Q: The target is a bacterial winged helix DNA-binding domain-containing protein: MATFDHKEINDVIHGRVRLAIMSFLASHSGADDEGGINFTHLKKSINVSDGNLSTHMRKLEEAGYLQVTKQFKGKRPQTLCQLTEEGMSAFKAYLAHLESLLPPR

The starting binder is a nanobody, numbered sequentially along its chain: EVQLVESGGGLVQPGRSLTLSCAASGFTFDISLDGWYRQAPGKQRELVAAIVISYTLYADSVKGRFTISRDNAKNSIYLQMNSLRPEDTALYYCARIHIDDSGSYSPYWGQGTQVTVSS

Backbone model:
Amino acid sequence: MATFDHKEINDVIHGRVRLAIMSFLASHSGADDEGGINFTHLKKSINVSDGNLSTHMRKLEEAGYLQVTKQFKGKRPQTLCQLTEEGMSAFKAYLAHLESLLPPR
Amino acid sequence: EVQLVESGGGLVQPGRSLTLSCAASGFTFDISLDGWYRQAPGKQRELVAAIVISYTLYADSVKGRFTISRDNAKNSIYLQMNSLRPEDTALYYCARIHIDDSGSYSPYWGQGTQVTVSS
Repeated sequence: MATFDHKEINDVIHGRVRLAIMSFLASHSGADDEGGINFTHLKKSINVSDGNLSTHMRKLEEAGYLQVTKQFKGKRPQTLCQLTEEGMSAFKAYLAHLESLLPPR
Repeated sequence: EVQLVESGGGLVQPGRSLTLSCAASGFTFDISLDGWYRQAPGKQRELVAAIVISYTLYADSVKGRFTISRDNAKNSIYLQMNSLRPEDTALYYCARIHIDDSGSYSPYWGQGTQVTVSS
């Protein structure tokens, strides 16, 4: 049994805000625009501040788990995001790893 | 003291519904993977449903019939079981994997609540 094996957990996903981002995007079936869910929609859904959300989105994008599109809709700036295929796979592997740590009843 | 306590089990006829509840106490409610597992006599334990934040998972055998949910304000996890079948007869356990900021895992099991589906 691998108790306290911290090196097997995905540290990019393992955090309150990043796990919330991954969980919401993995469960959400709609899109606000071609590039996925917009920043305001995501922020409201997971109840975080602008700065906090931006920081964690950047970490997920750097890992290849999130695709972030920055564009204009008319004159208004817009940030959109969606899980990459790699991101969805990493999220599912993260959940499977957590489940495997439950000891026999 | 950390504790998970299940309730809501019972004897029901096929096609009926039950709601299981799992009261979590003694946690600072933060990050956890919560789930319902079941074990019939002489069988291996199996995952029924799990939830983390807003993402849910279901065993193929219960998909479309069972719904897991969590109420953070009440520190409770629920399993709505519809269209019950005799094959759903088992001892149902609530489980939690609590994850702290250092990445350490703390697994917890409840005591179990019996569900019996029979004519």

A: Every structure and binding outcome here comes from computation rather than experiment.

Q: Suppose the binder takes S54→P in CDR2. What happens to binding?

A: Predicted binding increases, and this variant becomes the incumbent. Serine only grazes the target's S23, F24 and S27, whereas proline rests against all three, so its ring probably fits this helix face better. Binder I53 gains a backbone hydrogen bond to target S23, though it and neighbouring V52 give up some packing.

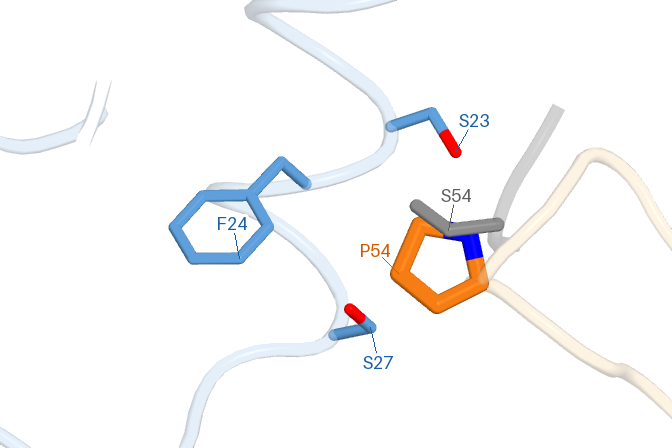
S54→P, with the old side chain in gray, the new one in orange, and target S23, F24 and S27 in blue. Each close-up shows one of several predicted models, with close polar atoms joined by dashes; some don't hold up in repeat predictions, and the text doesn't count them.

Q: Consider L33→I in CDR1 with I97→Y in CDR3. Do they raise, lower or preserve binding?

A: They lower predicted binding, so neither is kept. Position 33 extends from target L98 to L19, Y94 and L95, and the tyrosine adds a hydrogen bond to L98's backbone. However, binder P107 and W109 lose contacts with target P103, and binder P54 leaves target S23. Those losses may outweigh the gains.

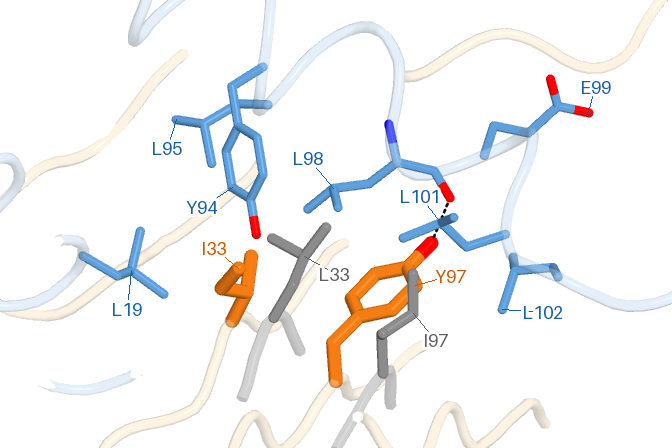
L33→I and I97→Y among target L19, Y94, L95, L98 and L102.

Q: Is the variant with I53→H in CDR2 and I97→M a stronger binder?

A: Yes, it is predicted to be stronger, and both changes carry forward. Methionine keeps target L98 and L102 and also reaches L101, plausibly because a flexible nonpolar chain can settle among leucines. Position 53 loses its backbone hydrogen bond and just brushes target S23. Neither change can be credited alone.

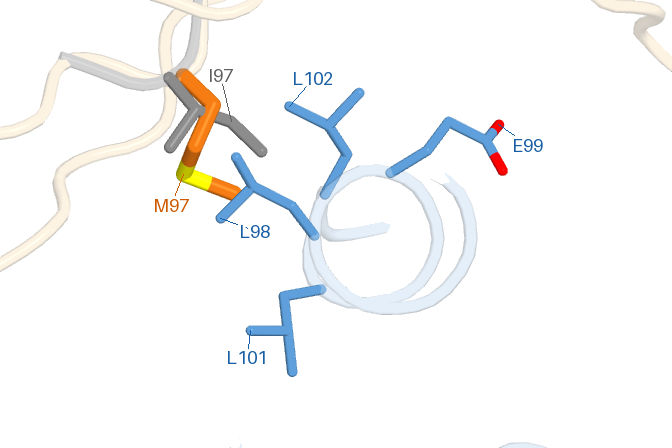
I97→M beside target L98, E99, L101 and L102.

Q: Would I99→L and P107→L, both in CDR3, hurt how this binder sticks?

A: Yes, they are predicted to hurt badly, and the incumbent stays. Position 99 adds target G15 to H14, while position 107 shifts from target L102 and P103 to L101 and L102. Elsewhere, binder L33 and Y37 lose contacts with target E99, and binder I31 with target L19. Removing a rigid proline might reshape the loop, but that change isn't isolated.

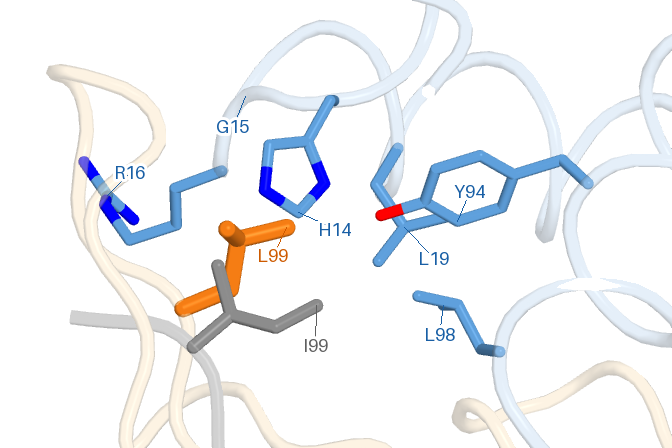
I99→L near target H14, G15, R16 and L19.

Q: What does going back with P54→S do to affinity?

A: It reduces predicted affinity, so proline stays. Serine hydrogen-bonds to target S27 but gives up the ring's packing across S23, F24 and S27. That polar contact seems a poor exchange, in agreement with the first round.

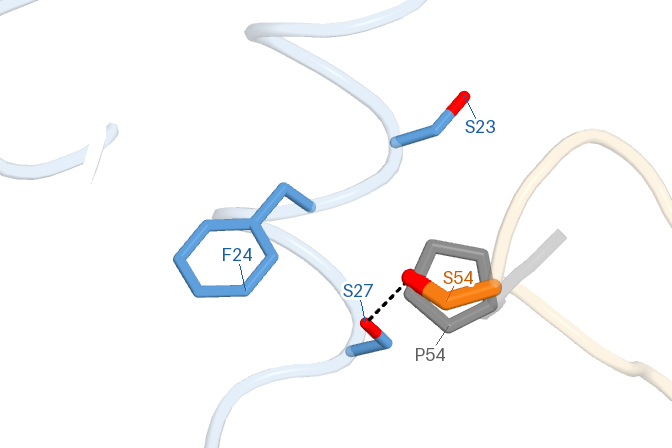
P54→S against target S23, F24 and S27.

Q: What is the expected outcome of Y55→Q, in CDR2, relative to the incumbent?

A: Binding is likely much impaired, and the change is dropped. Tyrosine spans target S23, A26 and S27 on one helix and F91 and L95 on another. With glutamine, the binder has no reliable placement. Presumably a flexible polar chain cannot replace that broad aromatic surface.

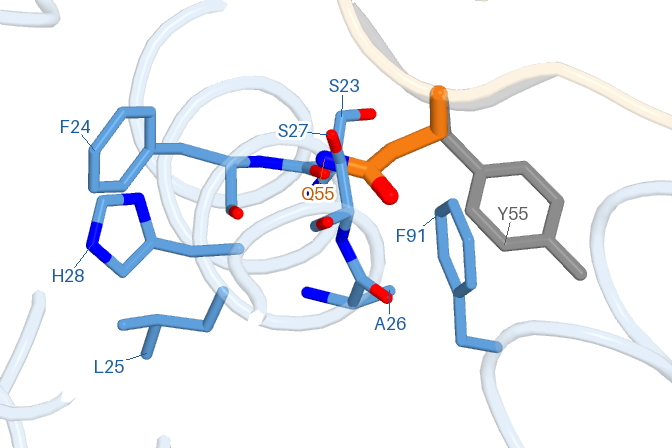
Y55→Q laid onto the earlier design's pose, with target S23, A26, S27 and F91.

Q: Suppose Y55→A comes with Y105→R in CDR3. What happens to binding?

A: Predicted binding decreases sharply, so the incumbent holds. Alanine is too small to cover the same patch, and arginine puts a charge where tyrosine lies against the target's nonpolar I9 and L101. Either could matter, and the modelled complex is too uncertain to show new contacts.

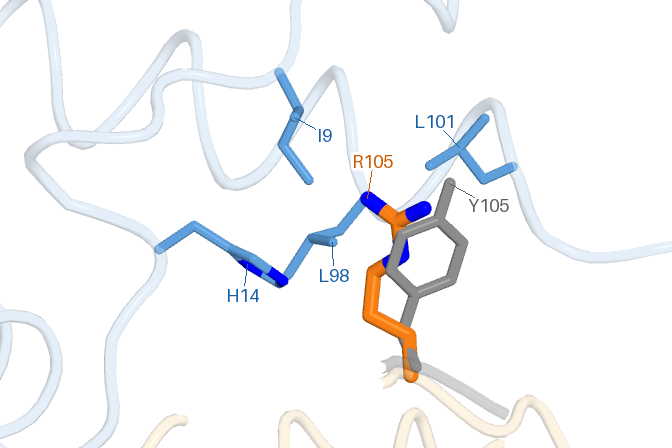
Y105→R near target I9, H14, L98 and L101.

Q: Consider D30→G in CDR1. Does it raise, lower or preserve binding?

A: It raises predicted binding and joins the incumbent. The aspartate forms a salt bridge with target R16 in the starting design, but by now has no consistent partner. Glycine only skims R16, so contacts don't explain the gain. Extra backbone freedom is one possibility.

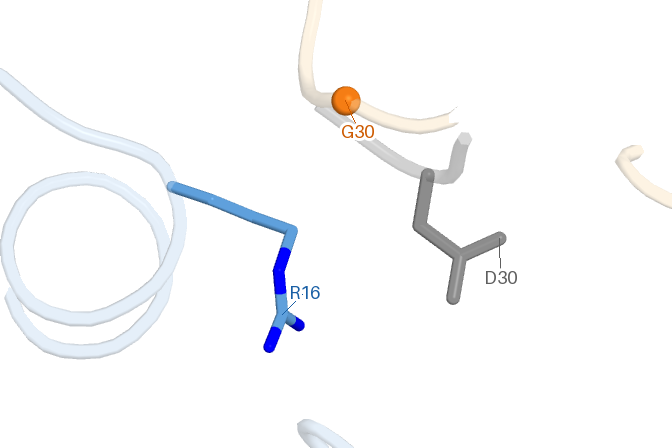
D30→G beside target R16, with the old binder laid onto the new pose.

Q: Is the G30→R variant a stronger binder?

A: No, it is predicted to be far weaker, and glycine remains. Arginine finds no stable contact, and binder F29 loses its packing against target R16. A bulky positive side chain near that target arginine may disturb the loop.

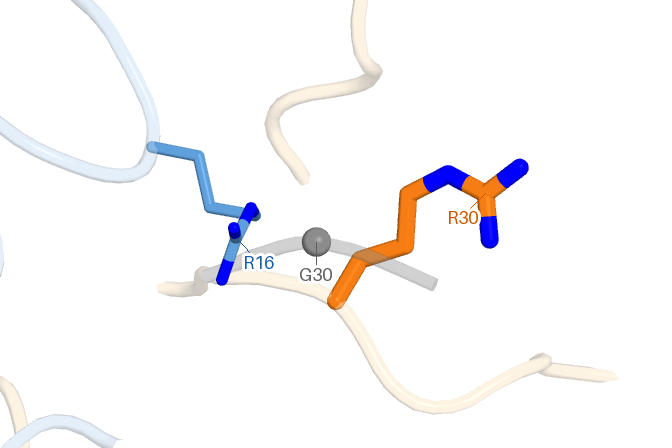
G30→R beside target R16.

Q: Would P54→N hurt how the binder sticks?

A: No, the prediction shows no real effect, and the incumbent keeps proline. Asparagine hydrogen-bonds to target S27, as serine does, but also lies against F24, while binder H53 picks up packing on target S23 and F24. Keeping F24 covered may be why it fares better than serine.

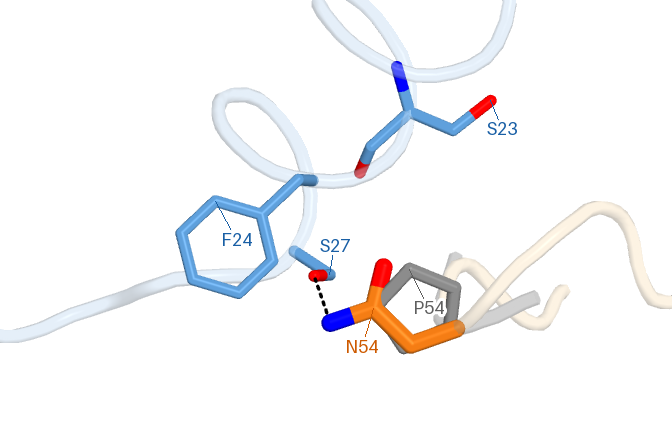
P54→N against target S23, F24 and S27.

Q: What do L33→Y and Y55→L together do to affinity?

A: They greatly reduce computed affinity and are discarded. Position 33 still touches target L98 and E99. Leucine at 55 keeps target A26, S27 and F91 but misses S23 and L95, and binder P54 slips off target S23 and S27. Thinner CDR2 packing is a plausible cause, though the added bulk at 33 may contribute.

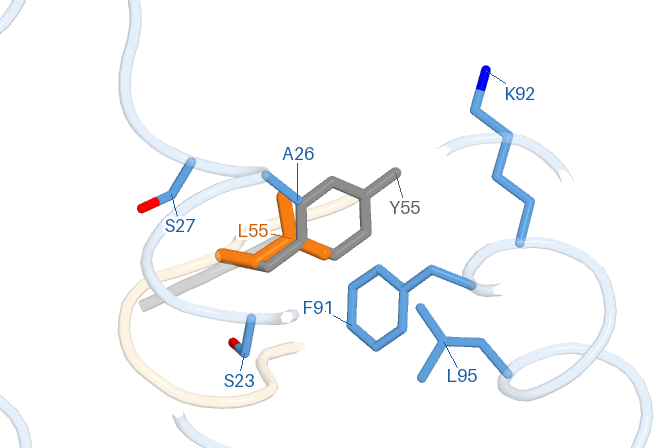
Y55→L among target S23, A26, S27, F91 and L95.

Q: How is Y55→W expected to compare with the incumbent?

A: Binding is likely to be severely impaired, so tyrosine stays. No dependable binding arrangement emerges with tryptophan. Being aromatic is apparently not enough, and the larger ring system may not fit where tyrosine bridges the target's helices.

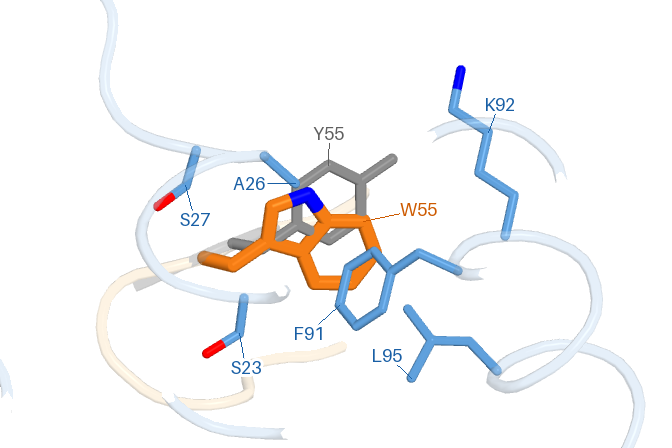
Y55→W among target S23, A26, S27, F91 and L95.

Q: Suppose I31→K in CDR1 is paired with G103→N in CDR3. What happens to binding?

A: Predicted binding falls steeply, and neither is adopted. In the incumbent, I31 nestles against target R16, L19 and A20, and G103's backbone hydrogen-bonds to target H14. The variant cannot be placed with confidence. Lysine's charge would plausibly suit neither R16 nor its nonpolar neighbours, but the pair leaves the cause open.

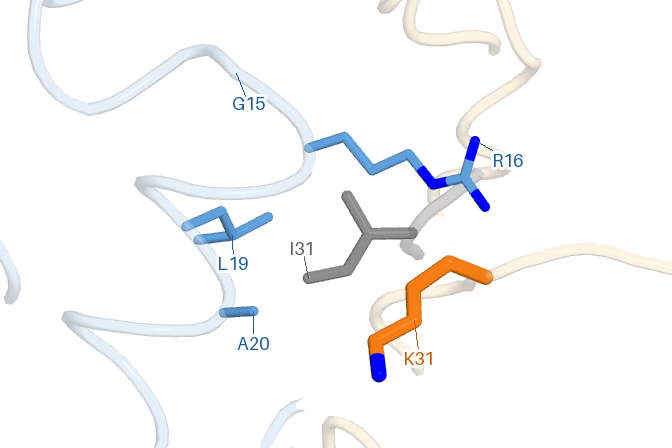
I31→K near target G15, R16, L19 and A20.

Q: Consider Y105→N. Does it raise, lower or preserve binding?

A: It roughly preserves predicted binding, leaving the incumbent in place. Asparagine gives up target I9 and L101 and touches H14 instead. This tyrosine's ring appears dispensable, unlike the one at 55.

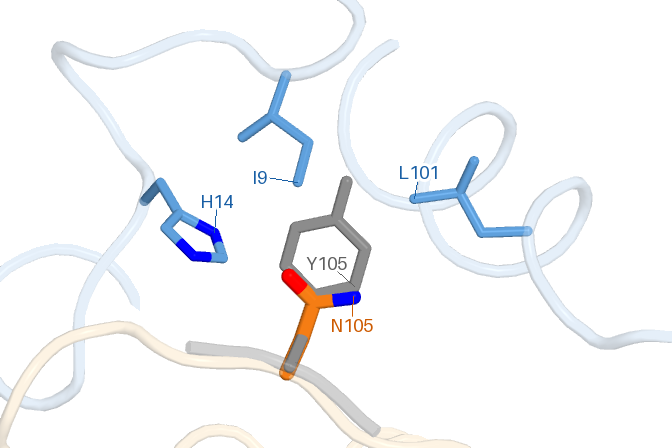
Y105→N beside target I9, H14 and L101.

Q: Is the G103→Q variant a stronger binder?

A: No, it is modelled to bind about as well, so glycine is retained. Glutamine keeps the backbone hydrogen bond to target H14 and adds a bond to that residue's backbone. Polar groups must shed water to pair up, which may cancel the benefit.

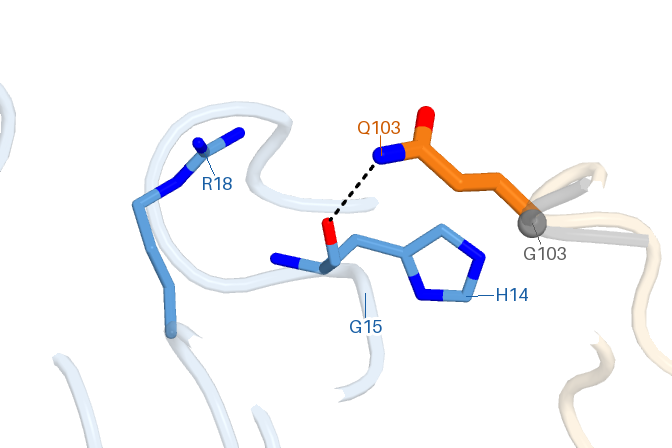
G103→Q near target H14, G15 and R18.

Q: Would Y55→W with P107→M hurt binding?

A: Yes, a large loss is predicted, and the incumbent stands. The pair replaces both the bridging tyrosine and the proline that rests on target L102 and P103, leaving no trustworthy pose. Tryptophan alone already does comparable harm, so this says little about methionine.

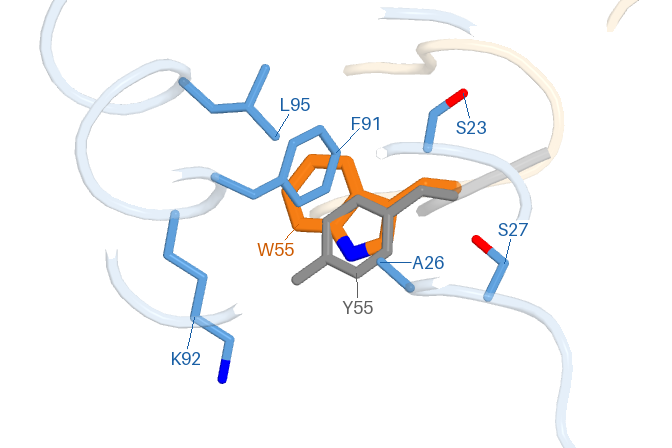
Y55→W with target S23, A26, S27, F91 and L95.

Q: What do F29→M in CDR1 and Y55→V do to affinity?

A: They reduce predicted affinity heavily, and both are set aside. Binder F29 normally leans on target R16, and valine is probably too short to span the helices as tyrosine does. The variant's position is too doubtful to read contacts from. The result fits the other losses at 55, though F29's share is unknown.

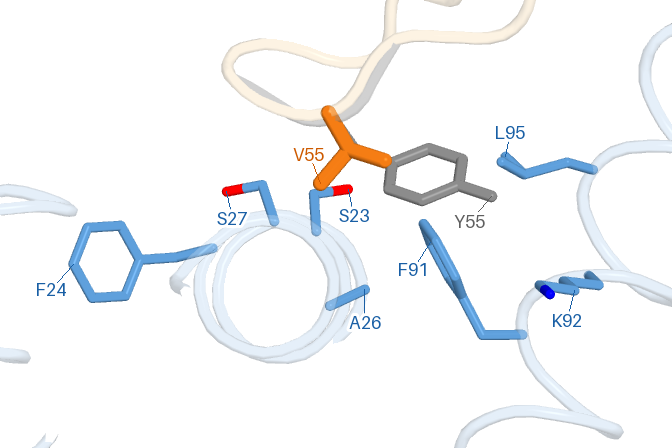
Y55→V laid onto the earlier design's pose, with target S23, A26, S27, F91 and L95.

Q: What is the expected outcome of I31→L relative to the incumbent?

A: Binding is likely impaired, so isoleucine stays. Leucine holds on to target R16 and L19 but loses A20. The side chains are equal in size and both nonpolar, which suggests that the position of the branch matters here.

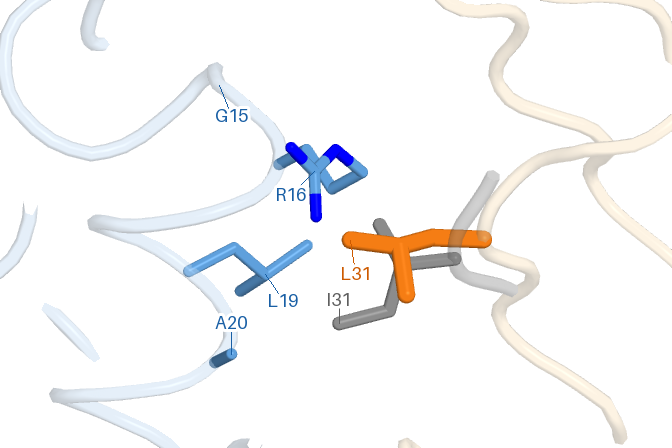
I31→L against target G15, R16, L19 and A20.

Q: Which design comes out best overall?

A: The one carrying D30→G, I53→H, S54→P and I97→M, which has a confidently modelled interface and is predicted to bind far better than the start: EVQLVESGGGLVQPGRSLTLSCAASGFTFGISLDGWYRQAPGKQRELVAAIVHPYTLYADSVKGRFTISRDNAKNSIYLQMNSLRPEDTALYYCARMHIDDSGSYSPYWGQGTQVTVSS

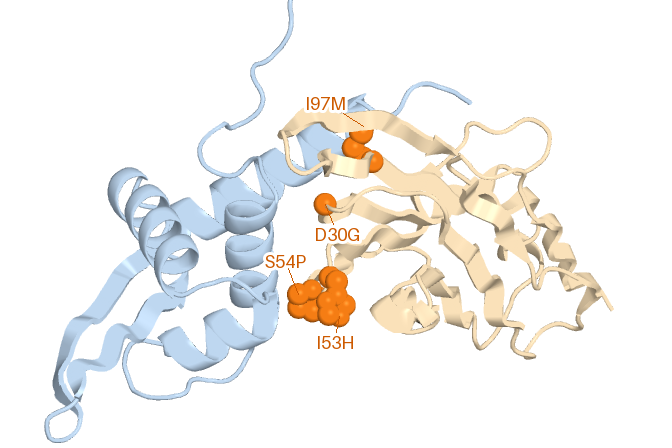
The whole final complex, with the target in pale blue, the binder in pale orange and the side chains that differ from the start as orange spheres.

Q: What does this target want from a binder?

A: The predictions favor closely fitted, mostly nonpolar packing along its helices. In the binder's CDR2, that means tyrosine at 55, reaching from target S23 to F91 and L95, and proline at 54 over target F24, with asparagine a comparable alternative. In CDR1, they favor isoleucine at 31 against target R16, L19 and A20, with glycine at 30.

In CDR3, methionine at 97 covers target L98, L101 and L102, although its gain is seen only together with histidine at 53. The best design also keeps binder L33 and Y37 on target E99, and binder P107 and W109 on target P103. Binder positions 103 and 105 look more forgiving, accepting glutamine and asparagine respectively.

The predictions argue against replacing the binder's Y55, returning to serine at 54, using leucine at 31, or bringing positive charge near target R16. An added hydrogen bond is no guarantee of better predicted binding, especially when packing is lost to make it.